Biochemist: The target is a GerMN domain-containing protein from Bacillota: MITGKTSKPKAKPAAESEGQAAVSGQVYQDSQEVVADSKVQVETQSKVDVVLYFADQGGDLLVPEKREITMVPGLARATVEELINGPKDKTLARTVPEGTKLRDINIEKGLCRVDFSRELKDNHWGGSSGELLTVYSIVDTLTQFPTVKEVEILIEGQKIDSLAGHMDLSVPVTRNNQVIKSIK

The starting design is a 67-residue minibinder: QSREMRALMRRFERYLELEKELKAEPEGKEAYRIVIAALADPNPSEETLEEMREALDILERVARRFQ

Predicted complex (target, then binder):
């Protein structure tokens, strides 16, 4: 006659070094386990399109690249992560230095504060064109979302005066369509 | 709150296959953009969630025109 209630957590006696040599039996050893697999709730696999802005091969302008990303709350974070990962189109060049990490991102009353690791500045290749394309790659990518009117770039949680000495980053930056390559 | 955002996302998923059709209508295009903007927000306010809900009502109305 067996069994009682099995809703109680089983206690496992801790016996340390013993070889279980003899087997017999059957009754109830019970490792009862909760069936986690039947509880796996499918995450959505739905994708949405966002636009990323990377440098053209000449390094003069930004070129839009459409990217499918998994629909998740807080798309702005996922979008910047894809921007950091770089272009998939071989004719485009990255705008964010390798090794850069996204530390945090928030949107409040039209202002997006995006916080990067120090590599954004420390690994930057410099130059006025390079700084401009990096900054507007980030800003034009984030301002595609209507709730983002302007962007403040932080490094290690702190405001910065510039990335490479050419642009004033101590104030929020707005979208610049003049640097986007267009057929117009 | 995140429970409400997840519910609104589930409503929106039904219309992803209709993106092109919805965006061909000006009202649908704007509503689609509002939903995406709300999804972009890492910490949406109650006002943002209300705007998303209203935009989804519009998308559903526009989608019925394709039935």
């Amino acid at each position: 006659m067996i069994t009682g209630k099995t809703s109680k957590p089983k206690a496992k006696p801790a016996a340390e070094s013993e070889g279980q040599a003899a087997v017999s039996g059957q009754v109830y050893q019970d490792s009862q386990e909760v069936v986690a697999d039947s509880k796996v709730q499918v995450e959505t696999q739905s994708k949405v399109d966002v636009v990323l802005y990377f440098a053209d091969q000449g390094g003069d302008l930004l070129v839009p690249e459409k990217r499918e990303i998994t629909m998740v709350p807080g798309l702005a974070r996922a979008t910047v992560e894809e921007l950091i990962n770089g272009p998939k189109d071989k004719t485009l060049a990255r705008t964010v230095p390798e090794g850069t990490k996204l530390r945090d991102i928030n949107i409040e009353k039209g202002l997006c504060r995006v916080d990067f690791s120090r590599e954004l500045k420390d690994n930057h290749w410099g130059g006025s064109s390079g700084e401009l394309l990096t900054v507007y790659s980030i800003v034009d990518t984030l301002t595609q979302f209507p709730t983002v009117k302007e962007v403040e770039i932080l490094i290690e949680g702190q405001k910065i005066d510039s990335l490479a000495g050419h642009m004033d980053l101590s104030v929020p930056v707005t979208r610049n369509n003049q640097v986007i390559k267009s057929i117009k | 709150q995140s429970r409400e955002m997840r519910a609104l996302m589930r409503r929106f998923e039904r219309y992803l296959e209709l993106e092109k059709e919805l965006k061909a209508e000006p009202e649908g295009k704007e509503a689609y953009r509002i939903v995406i903007a709300a999804l972009a927000d890492p910490n949406p306010s109650e006002e943002t969630l209300e705007e998303m809900r209203e935009a989804l009502d519009i998308l559903e109305r526009v989608a019925r025109r394709f039935q």

Where do they meet?

Structural biologist: The binder's first and third helices cover a largely nonpolar target surface: the Met71–Ala76 stretch, loop residues Phe145, Pro146 and Thr147, and strand residues Ile105 and Ile107. All structures and binding outcomes here are computed, not measured.

Biochemist: Is M9V an improvement or a regression?

Structural biologist: A predicted regression. In the binder's first helix, Met9 reaches target Met71, Val72 and Pro73. Valine keeps only Met71, probably being too short to span the patch.

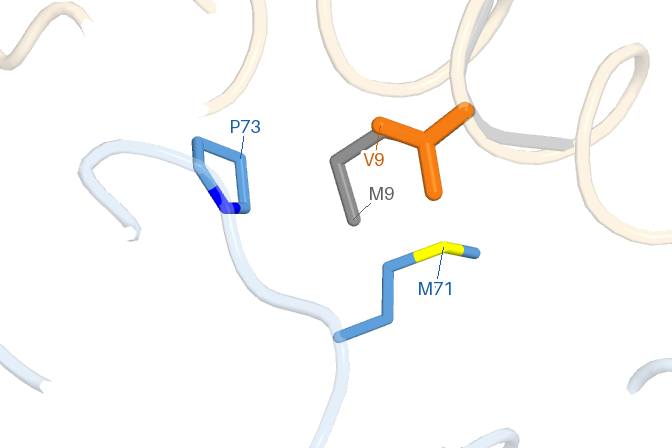
M9V near target Met71 and Pro73, old binder overlaid on the new pose, with the old side chain gray, the new orange and target residues blue. Only one of the repeated predictions is pictured each time, with dashes for its possible hydrogen bonds; the description keeps to bonds found in a majority of the models.

Biochemist: How would you rate E13S/L39Q for affinity?

Structural biologist: Strongly negative, with no reliable pose predicted. Binder Glu13 normally rests against target Ser46 and Met71. Leu39, in the third helix, contacts target Met71 and Leu75 and makes backbone hydrogen bonds with Gly74 and Leu75. Polar glutamine may suit that greasy spot poorly, but either change could be responsible.

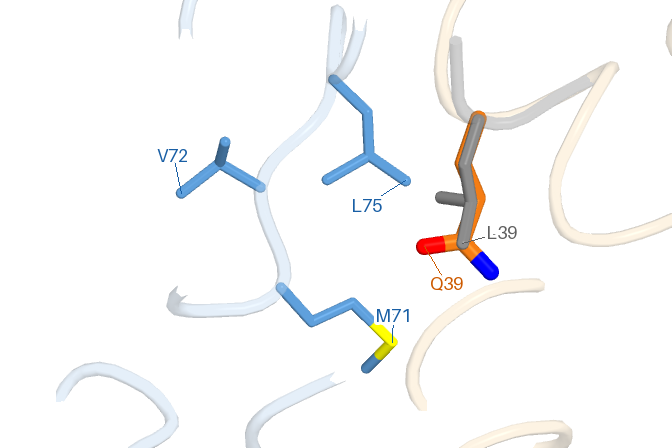
L39Q overlaid on the earlier pose, with target Met71, Val72 and Leu75.

Biochemist: Does F12M make a better binder?

Structural biologist: No, a poorer one is predicted. The binder's Phe12 ring lies against target Met71. Methionine only grazes it, and binder Glu13 loses that contact too, suggesting that a flexible chain supports this patch less well.

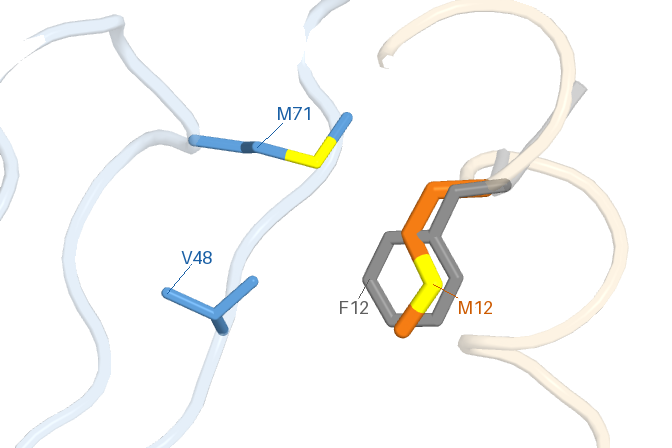
F12M with target Val48 and Met71.

Biochemist: Which way would binding move with D41E?

Structural biologist: Probably nowhere, according to the prediction. Binder loop residue Asp41 brushes target Gly74 and Ile107. The longer glutamate settles against Ile107, to no evident benefit.

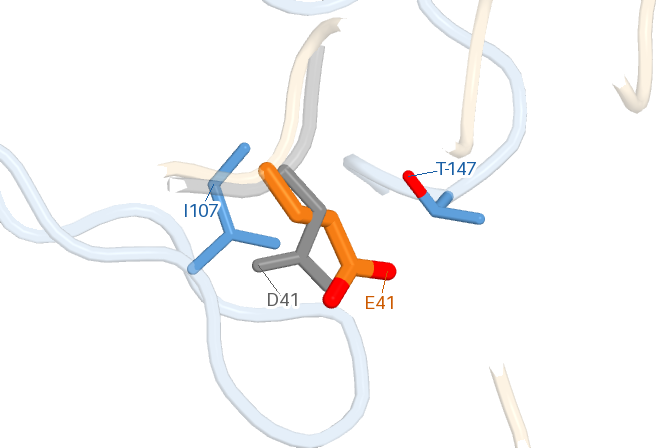
D41E with target Ile107 and Thr147.

Biochemist: Would binding stay the same with E13L/A40N?

Structural biologist: No, it is predicted to fall sharply, leaving no trustworthy pose. Binder Ala40 sits against target Phe145 and makes a backbone hydrogen bond with Ala76, so asparagine may crowd a close approach. Replacing Glu13 could also matter.

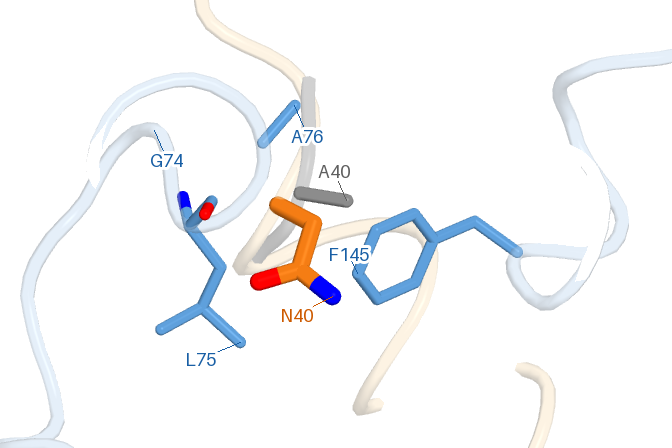
A40N overlaid on the earlier pose, with target Gly74, Leu75, Ala76 and Phe145.

Biochemist: Is M9F/A37Y a step forward or back?

Structural biologist: A large predicted step back, without a dependable pose. Binder Ala37, in the third helix, nestles against target Pro146 and Thr147, while Met9 follows the Met71–Pro73 stretch. A rigid ring might fit badly at either position.

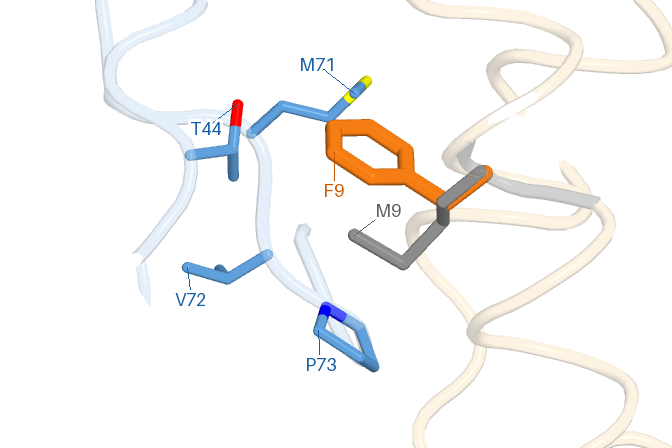
M9F overlaid on the earlier pose, with target Thr44, Met71, Val72 and Pro73.

Biochemist: What is your rating of F12L/L39F?

Structural biologist: Strongly negative for predicted affinity, and the pose is uncertain. Both binder positions originally contact target Met71. Phenylalanine at 39 might disturb the backbone hydrogen bonds there, though this mutant alone cannot separate the changes.

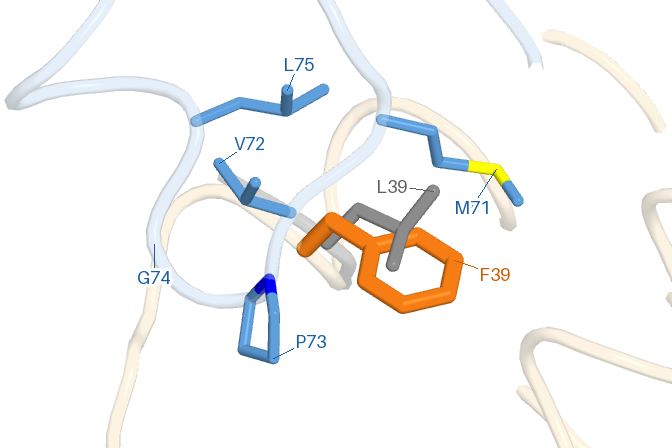
L39F overlaid on the earlier pose, with target Met71 through Leu75.

Biochemist: Does M5L/F12L beat the best design so far?

Structural biologist: No, they are predicted to be on par. The binder's new leucines preserve the contacts, position 5 with target Pro73 and position 12 with Met71. Elsewhere, binder Ala37 gains a backbone hydrogen bond to target Thr147, while Ile36 loses target Phe145. Tolerance of Leu12 here points to L39F as the previous mutant's problem.

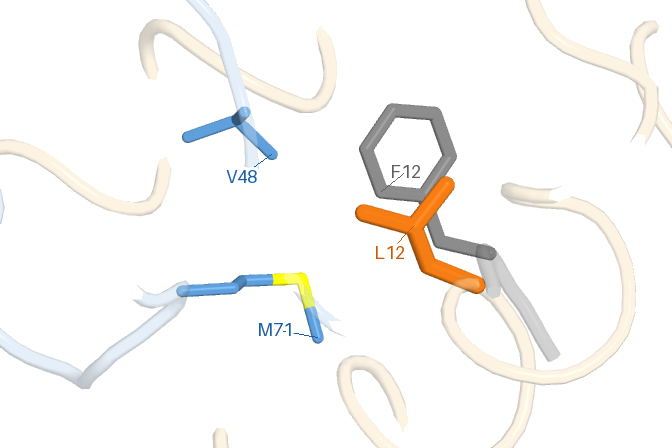
F12L with target Val48 and Met71.

Biochemist: Where would A40N/D41H take binding?

Structural biologist: Far downward in the prediction, with no credible pose. Both mutants carrying Asn40 fare badly, consistent with limited room beside target Ala76 and Phe145, but histidine at the lightly engaged binder position 41 may contribute.

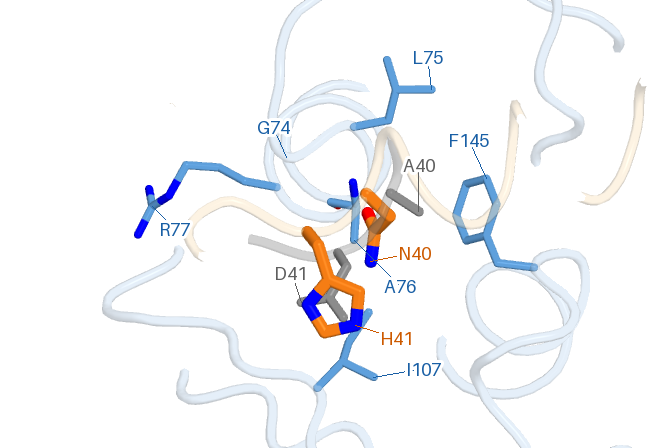
A40N/D41H overlaid on the earlier pose, with target Gly74 through Arg77, Ile107 and Phe145.

Biochemist: Would A37F alone leave binding unchanged?

Structural biologist: No, predicted binding drops steeply and no convincing pose emerges. This isolates binder position 37: a ring apparently cannot fit where alanine meets target Pro146 and Thr147. That could explain the Tyr37 mutant too.

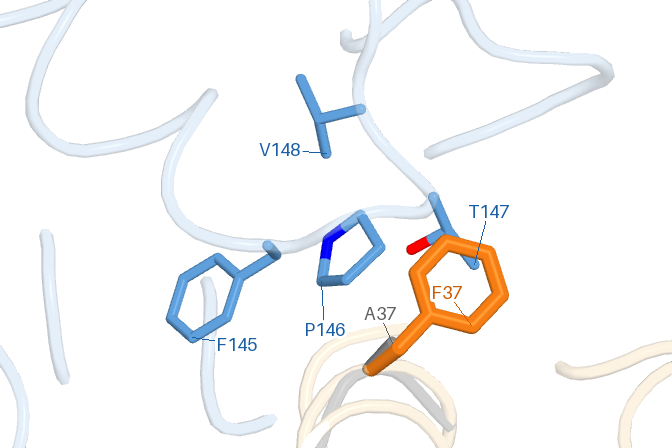
A37F overlaid on the earlier pose, with target Phe145 through Val148.

Biochemist: Is A40R/D41V a gain or a loss?

Structural biologist: A large predicted loss, again without a reliable pose. Arginine puts bulk and charge where binder Ala40 approaches the target backbone. Crowding would fit every replacement there, although each comes with a second change.

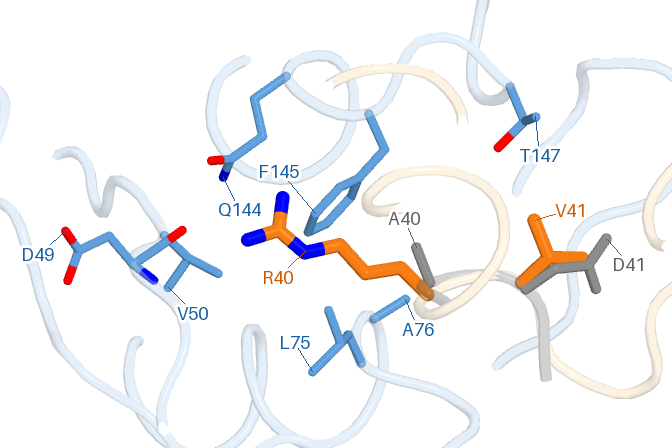
A40R/D41V overlaid on the earlier pose, with target residues including Leu75, Ala76 and Phe145.

Biochemist: Is E4I/I34T positive, negative or null?

Structural biologist: Positive for predicted affinity, and it replaces the start as the best design so far. Neither binder position, in the first and third helices respectively, touches the target consistently before or after. The contacts don't explain the gain, and neither change can claim it alone.

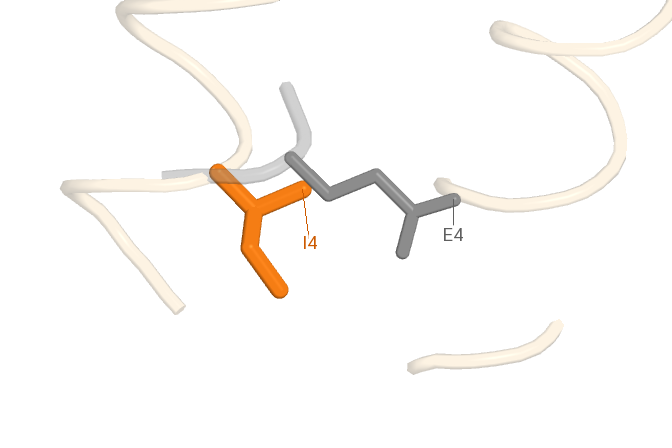
E4I, with no target residue close enough to draw.

Biochemist: Does adding F12V give a better binder?

Structural biologist: No, a much poorer one is predicted. Valine still contacts target Met71, and binder Leu16 gains target Val48, so lost contacts are no explanation. Perhaps short, beta-branched valine fills the space or supports the helix less well than phenylalanine or leucine.

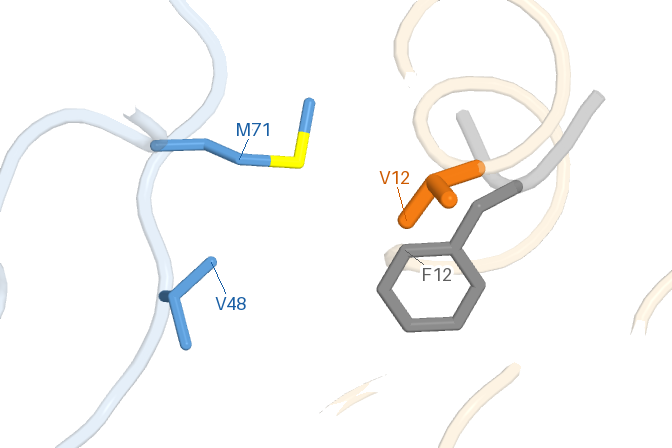
F12V with target Val48 and Met71.

Biochemist: In which direction would R33E move binding?

Structural biologist: Upward, by prediction, and it is carried forward. In the binder's third helix, Arg33 leans on target Pro146, whereas glutamate hardly reaches it. The charge reversal may help, but the contacts don't show how.

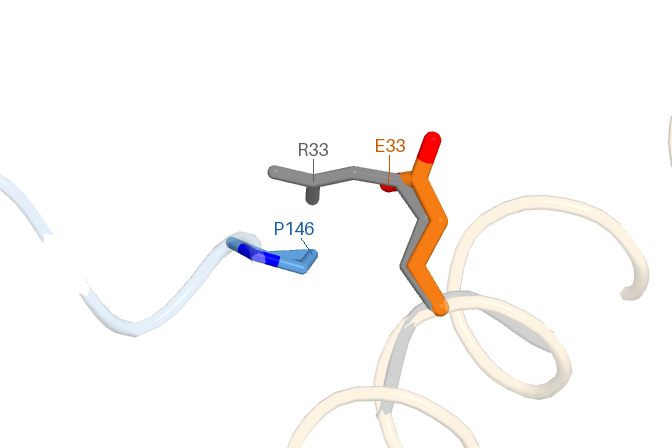
R33E near target Pro146, old binder overlaid on the new pose.

Biochemist: Would binding hold steady with Y32W/A37G?

Structural biologist: No, it is predicted to rise, so both changes are kept. Binder position 32 has no consistent target contact either way. Gly37 trades alanine's packing for a backbone hydrogen bond to target Thr147. Binder Ala40 adds a backbone hydrogen bond with target Leu75 and packing against Ala76, and Asp41 settles against target Ile107. Losing the methyl may let the helix sit closer, though tryptophan's share is unknown.

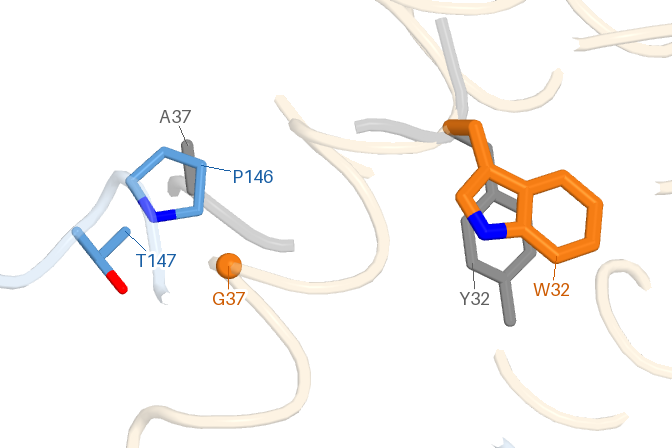
Y32W/A37G with target Pro146 and Thr147.

Biochemist: Does L16W improve on that or regress?

Structural biologist: It regresses badly in the prediction. Binder Leu16 skims target Ser46, Lys47 and Val48. Tryptophan only skims Gln45 and Lys47, and binder Ala40 loses its packing against target Ala76. The bulky ring may nudge the binder out of place.

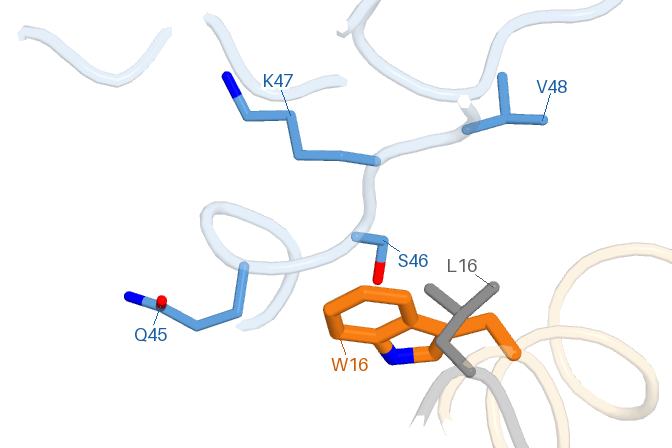
L16W with target Gln45, Ser46, Lys47 and Val48.

Biochemist: How does V62I rate?

Structural biologist: Null for predicted affinity, so Val62 stays. In the binder's fourth helix, neither side chain makes lasting contact with the target.

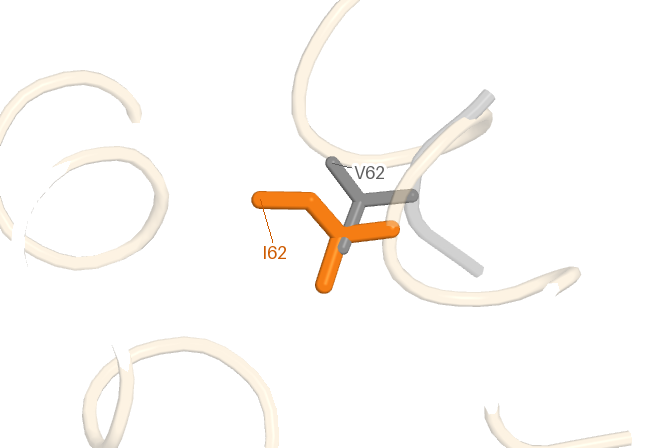
V62I, with no target residue near enough to show.

Biochemist: Which design is best overall?

Structural biologist: The one carrying E4I/Y32W/R33E/I34T/A37G, which has a confidently modelled interface and is predicted to bind far better than the start: QSRIMRALMRRFERYLELEKELKAEPEGKEAWETVIGALADPNPSEETLEEMREALDILERVARRFQ

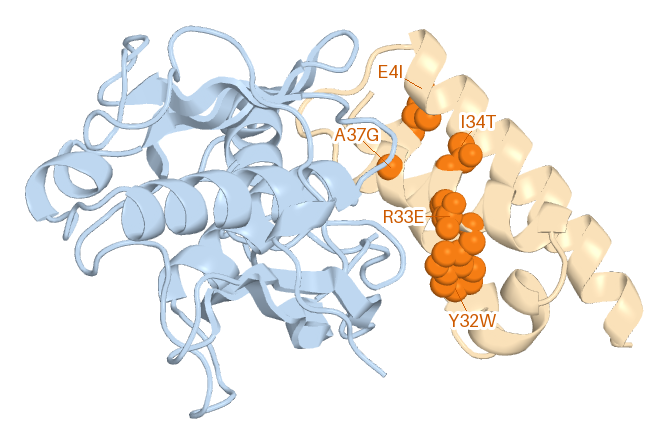
The final complex, target pale blue and binder pale orange, with side chains that differ from the start as orange spheres.

Biochemist: What does this target want from a binder?

Structural biologist: The predictions favor nonpolar cover over the target's Met71–Leu75 stretch: a long Met9, phenylalanine or perhaps leucine at 12, methionine or leucine at 5, and Leu39. Binder Glu13 adds a hydrogen bond to target Ser46, Ile36 covers target Phe145, and Pro42 meets target Ile105 and Ile107.

They also favor small residues at binder positions 37 and 40, where Gly37 and Ala40 join Leu39 in backbone hydrogen bonds to target Thr147 and Gly74–Ala76. Glutamate is preferred to arginine at 33. Avoid valine at 9, valine or methionine at 12, tryptophan at 16 and rings at 37. On evidence from paired changes only, also avoid enlarging Ala40 or replacing Leu39.